The surface of latexin that this binder covers is a mixed one: a strand-built face with nonpolar and polar side chains, bordered by loops rich in proline and glycine. The target is latexin from Polypteridae, the bichir family, and the sequence shown may be one domain of it. The binder is a nanobody, a single antibody domain that reaches its target mainly through three loops, CDR1, CDR2 and CDR3. Everything below, structures and rankings alike, is computed; no binding has been measured.

Target, latexin: MKELNPSYYETTRAAQVALHYTNYQHASLFSHFSYGTVKSCSLEELPGVGNKYHLVFTEDKTSSEDVMGIHTAQILFSHTETRTAPQVNCTYNDTAKANTADDEHAFYEHMRKQGKLVDGKYIPDGHGNIPAEMKPFWLLGRIASSYVMWQESSESTLYNMATVLSFQQLRPEDDFLDFEYVVLLHDMVSQEITQWSMHVRWNPTQGVKVLNYARDPRNIPFPGTAKATMSPASLS
Starting nanobody: EVQLVESGGGLVQAGGSLRLSCVASGITSPLILMAWYRQPPGNERDWVATILVKMTFYADSVKGRFTVSRDNAKNTLYLQMNSLEPEDTATYYCWDYVHEIWGQGTLVTVSS

Residues are numbered sequentially along each chain as shown, so the nanobody numbers do not follow a standard antibody scheme.

In the starting model, the binder's CDR1 residues Ser29, Pro30 and Ile32 lie against the target's Tyr122, while Leu33 reaches the target's Ile193. From CDR2, Leu52 and Met55 sit on the target's Ala162, Thr50 on its Phe222, and Phe57 on its His186 and Gln191. In CDR3, Trp95 rests against the target's Ile220 and Pro221, Tyr97 contacts Leu184, Arg218 and Ile220 and hydrogen-bonds to Gln195 and Arg218, and Glu100 forms a salt bridge with Arg218. Framework residues Tyr37, Trp47 and Asn72 add contacts at the edges. Each variant below is compared with the incumbent, the best design so far, which at the outset is the starting nanobody.

The first variant carries S29H, in CDR1. It ranks lower than the incumbent, so Ser29 stays. Ser29 is a small residue resting against the target's Tyr122, and the model does not place the new histidine reliably. One possible reason is size: histidine is much bulkier than serine and needs room in the loop as it stands here.

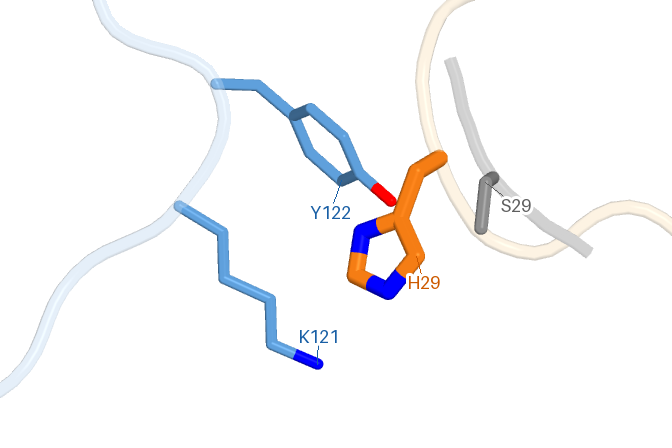
S29H in close-up, with the old side chain in gray, the new one in orange, and the target's Lys121 and Tyr122 in blue. Throughout, dashed lines are the polar contacts of just the one model drawn; some don't hold up in repeat predictions, and the text doesn't count them.

Next comes V53A, in CDR2. Predicted affinity decreases, and the incumbent is unchanged. Val53 makes only light contact with the target's Asp125, Gly126 and Gly128, and the position of the replacement is uncertain. Alanine is smaller, so it probably gives up some of the little nonpolar contact that valine offers this loop.

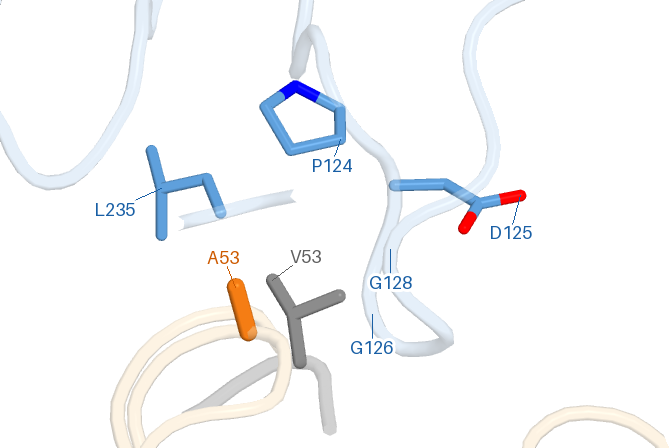
V53A in close-up, with the target's Pro124, Asp125, Gly126, Gly128 and Leu235.

One residue earlier in CDR2, L52K swaps a nonpolar side chain for a charged one. This variant scores below the incumbent, and Leu52 is retained. Leu52 sits on the target's Ala162, and no dependable placement emerges for Lys52. A likely reason is that a positive charge gains nothing from a neighbor as nonpolar as alanine.

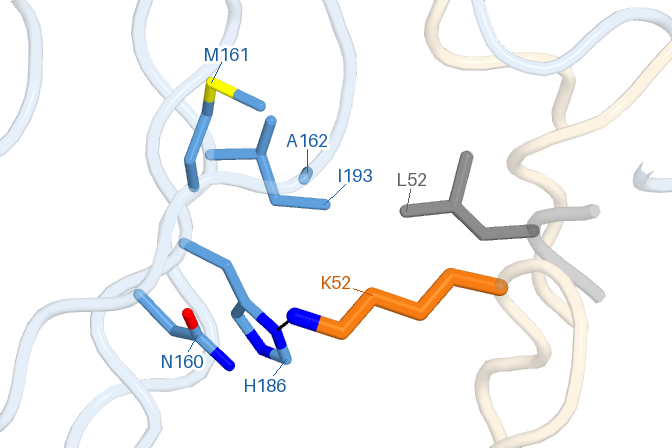
L52K in close-up, with the target's Asn160, Met161, Ala162, His186 and Ile193.

In CDR3, Y97L removes an aromatic ring and its hydroxyl group. The replacement is predicted to diminish binding, so Tyr97 remains. Tyr97 both packs against the target's Leu184, Arg218 and Ile220 and hydrogen-bonds to Gln195 and Arg218. The modelled position of Leu97 is not reliable, but leucine has no polar group in its side chain, which suggests that the lost hydrogen bonding matters.

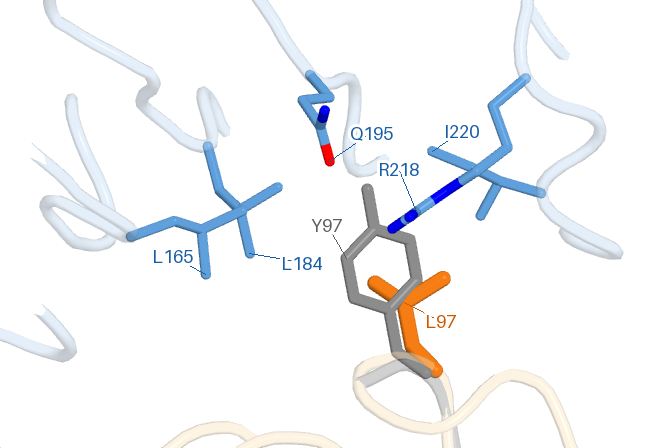
Y97L in close-up, laid onto the earlier design's pose, with the target's Leu165, Leu184, Gln195, Arg218 and Ile220.

The next replacement, F57L, trades an aromatic side chain in CDR2 for a smaller aliphatic one. The variant ranks higher and becomes the new incumbent, carrying Leu57 forward. Phe57 touches the target's His186 and Gln191; Leu57 keeps only the His186 contact. Nearby, however, the binder's Leu52 now reaches the target's Ile193 and Met55 reaches His186, and these gains may more than offset the loss.

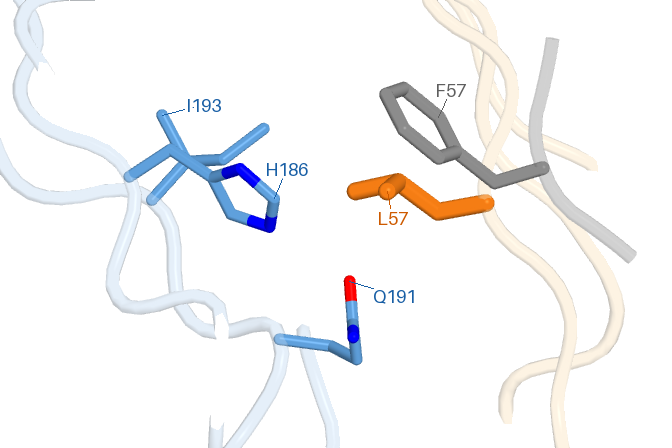
F57L in close-up, with the target's His186, Gln191 and Ile193.

Two replacements now arrive together: I32F in CDR1 and Y97M in CDR3. Predicted affinity falls sharply, and neither is kept. In the incumbent, Ile32 lies against the target's Tyr122, while Tyr97 packs on Ile220 and hydrogen-bonds to Gln195. Neither new side chain is placed with confidence. The pair cannot be separated here, although Y97L has already ranked lower by itself; methionine, like leucine, cannot supply tyrosine's hydroxyl group, which may be part of the problem.

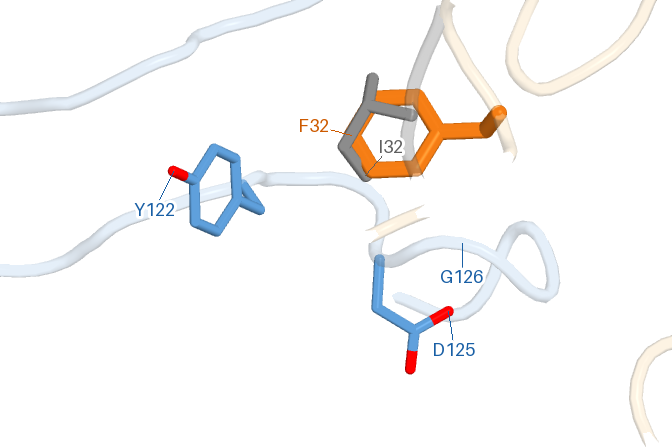
I32F in close-up, laid onto the earlier design's pose, with the target's Tyr122, Asp125 and Gly126.

Another pair follows, P30G in CDR1 and V53I in CDR2. Together they are predicted to boost binding, and both enter the incumbent. Pro30 packs against the target's Tyr122, whereas Gly30 only grazes Gly126 and His127. Ile53 gains a firmer contact with the target's Thr163, where Val53 touches the nearby loop only lightly. Around them, Ser29 gains a backbone-to-backbone hydrogen bond with the target's Gly126, Leu52 gains packing on His186, and Arg70 takes over from Asn72 in hydrogen-bonding to Gly126's backbone. Isoleucine's extra bulk plausibly helps at position 53, but the share due to each replacement is unknown.

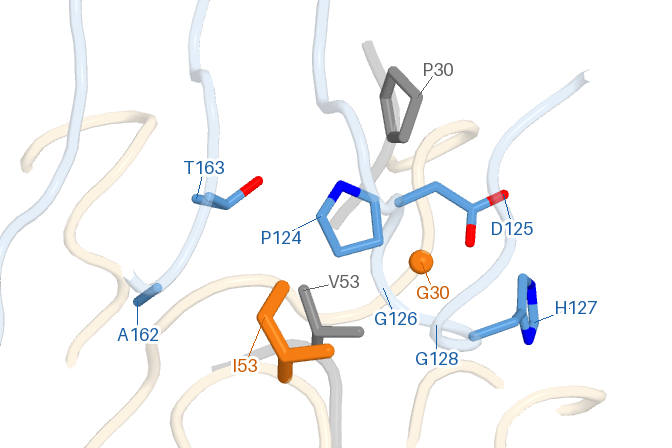
V53I and P30G in close-up, with the target's Pro124, Asp125, Gly126, His127, Gly128, Ala162 and Thr163.

L31G, again in CDR1, takes away a whole nonpolar side chain. The variant scores above the incumbent and replaces it, so Gly31 is carried forward. Both Leu31 and Gly31 make only marginal contact with the target's Gly126, so there is little to lose at this position. The improvement itself is not explained by the contacts: Leu52 loses its packing on the target's His186, and Arg70 loses its hydrogen bond to Gly126's backbone.

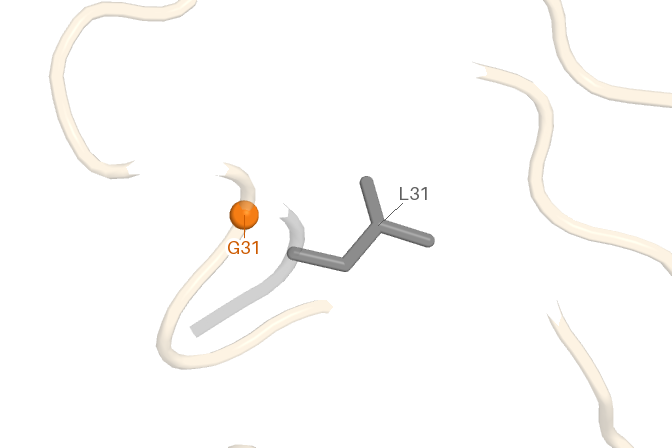
L31G in close-up; no target residue is close enough to be drawn.

W95F, in CDR3, exchanges one aromatic side chain for a smaller one. Predicted affinity is much lower, and Trp95 stays. Trp95 packs against the target's Pro221, but Phe95 holds no lasting contact with the target, and the whole modelled pose shifts. Tyr37 loses its packing on Pro221, and Tyr97 loses both its contact with Leu184 and its hydrogen bond to Gln195. Phenylalanine is probably too small to fill tryptophan's place here.

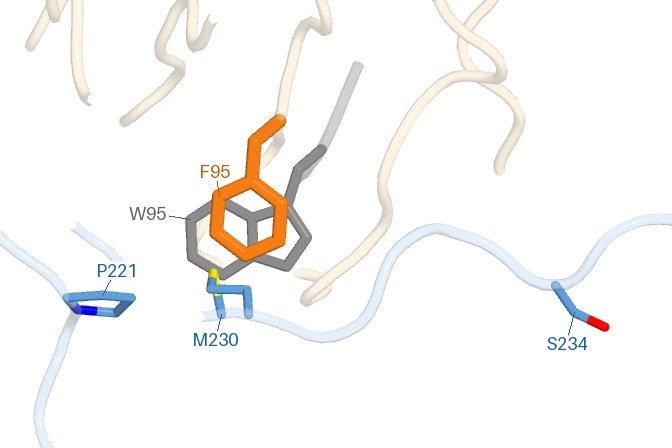
W95F in close-up, with the target's Pro221, Met230 and Ser234.

The following variant combines I53K and A59V, both in CDR2. It ranks far lower than the incumbent, and both replacements are dropped. Ile53 lightly touches a broad group of target residues, from Pro124 to Gly128 along with Ala162 and Thr163. Lys53 packs on Pro124 and hydrogen-bonds to the backbone of Ala162, yet the pose shifts. Position 59 has no lasting target contact before or after. Lysine's charge may suit this largely uncharged patch poorly, but with two changes made at once that remains tentative.

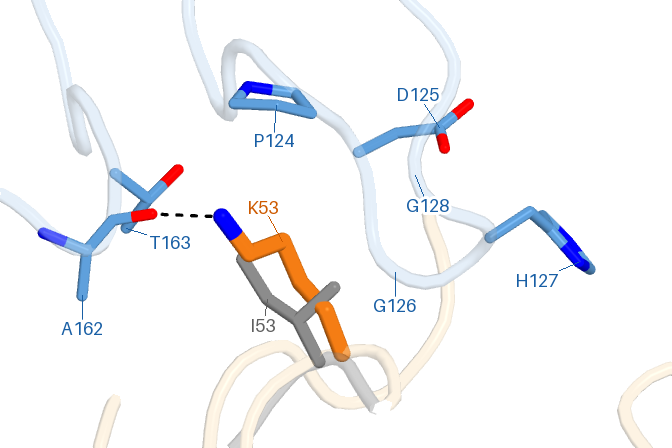
I53K in close-up, with the target's Pro124, Asp125, Gly126, His127, Gly128, Ala162 and Thr163.

I53V returns in CDR2 alongside V98P in CDR3. The double variant is predicted to diminish binding by a wide margin, and the incumbent keeps Ile53 and Val98. Val53 packs on the target's Pro124, and Pro98 still rests against Tyr122, as Val98 does. Arg70 even regains its hydrogen bond to the backbone of Gly126, while Tyr37 loses its contact with Pro221. These modest changes do not account for so large a drop, nor do they show which replacement causes it.

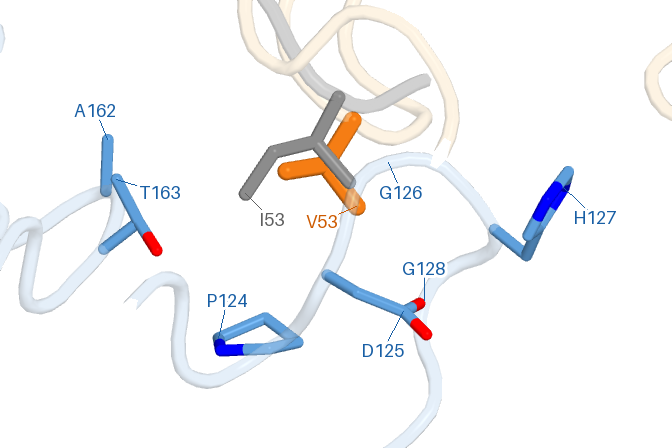
I53V in close-up, with the target's Pro124, Asp125, Gly126, His127, Gly128, Ala162 and Thr163.

Two familiar positions change next: S29H in CDR1 and L57F in CDR2, the latter restoring the starting residue. Predicted affinity increases, and the incumbent now carries His29 and Phe57. His29 keeps both of Ser29's interactions, the packing on the target's Tyr122 and the backbone hydrogen bond with Gly126. Phe57 packs on His186 and Gln191, where Leu57 touches only Gln191. Leu33 also gains contact with the target's Phe222, and Leu52 with His186. The broader reach of the aromatic ring may contribute. Since S29H and F57L each had the opposite result in the starting background, the effect of these residues seems to depend on their surroundings.

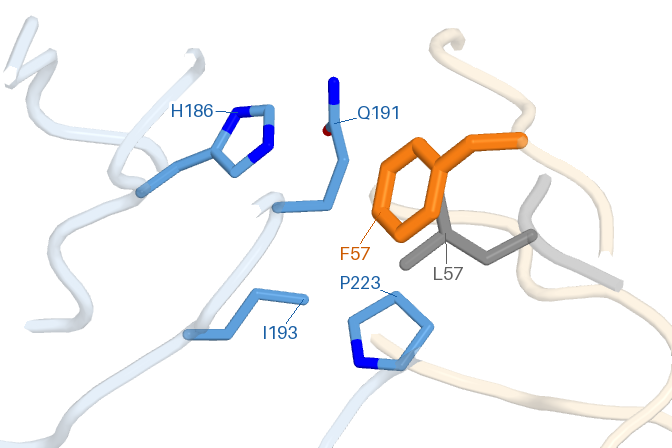
L57F in close-up, with the target's His186, Gln191, Ile193 and Pro223.

In CDR3, H99D replaces histidine with a negatively charged residue. The variant ranks higher and becomes the incumbent. Neither His99 nor Asp99 holds a lasting contact with the target, so the contacts offer no explanation for the gain.

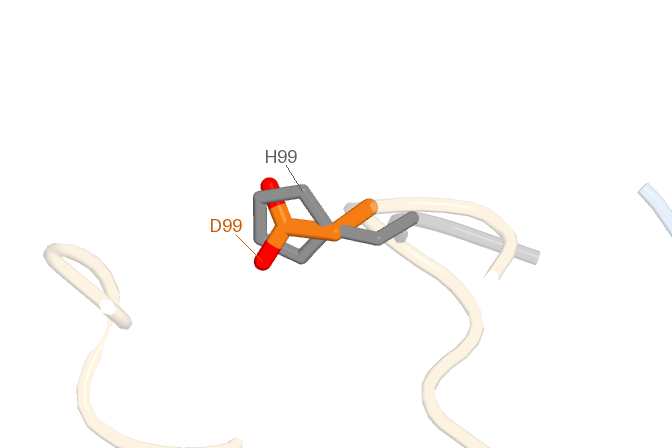
H99D in close-up; no target residue is close enough to be drawn.

T50F puts a large aromatic side chain in place of a small polar one in CDR2. Its score is level with the incumbent's, so Thr50 stays. Thr50 touches the target's Phe222; Phe50 adds Gln191 and Ile193. Tyr37 gains packing on Phe222, Phe57 gains Met188, and Arg70 gains a hydrogen bond to Gly126's backbone, but Met55 loses His186. The added contacts bring no predicted advantage, perhaps because bulk gained at one spot disturbs packing at another.

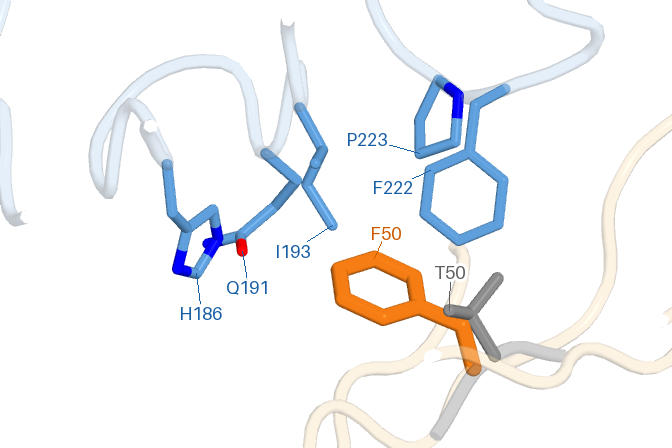
T50F in close-up, with the target's His186, Gln191, Ile193, Phe222 and Pro223.

The best design overall is therefore the incumbent set by H99D. Relative to the starting nanobody it carries S29H, P30G, L31G, V53I and H99D, with Phe57 back in place, and it ranks far higher.

Best design: EVQLVESGGGLVQAGGSLRLSCVASGITHGGILMAWYRQPPGNERDWVATILIKMTFYADSVKGRFTVSRDNAKNTLYLQMNSLEPEDTATYYCWDYVDEIWGQGTLVTVSS

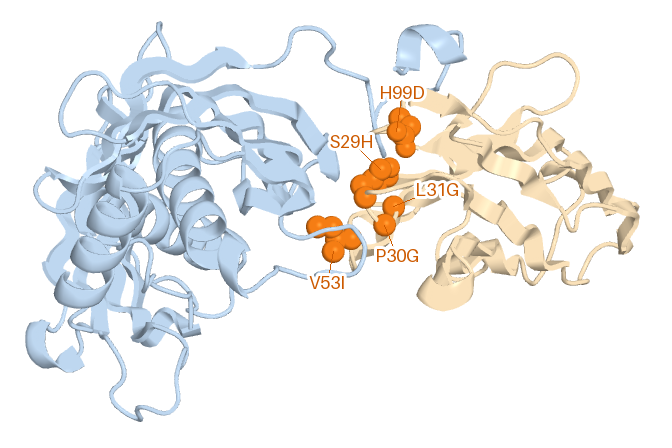
The whole final complex, with the target in pale blue, the binder in pale orange, and the side chains that differ from the start as orange spheres.

What does this target want from a binder? In CDR3, the predictions favor a tryptophan at position 95, set against the target's Ile220 and Pro221, and a tyrosine at 97, which combines packing on Leu184 and Ile220 with a hydrogen bond to Gln195. Phenylalanine at 95 and leucine at 97 both rank lower when tried alone. Glu100, paired with the target's Arg218, and Asn72, hydrogen-bonded to its His127, look worth keeping on contacts alone, since neither is varied.

In CDR2, position 52 calls for a nonpolar side chain against the target's Ala162, His186 and Ile193, and lysine there is disfavored. Position 53 appears to prefer isoleucine: alanine ranks below valine, but the evidence for isoleucine over valine, and against lysine, comes only from paired replacements. Position 57 accepts leucine or phenylalanine depending on the background, and position 50 tolerates either threonine or phenylalanine.

In CDR1, glycine at 31 is favored by its own test, glycine at 30 only in company with V53I, and histidine at 29 only in the later background. Asp99 helps for reasons the contacts do not show. The predictions advise against shrinking the CDR3 aromatics or placing a positive charge on the nonpolar patch under Leu52, and they caution that more contacts do not guarantee a higher rank.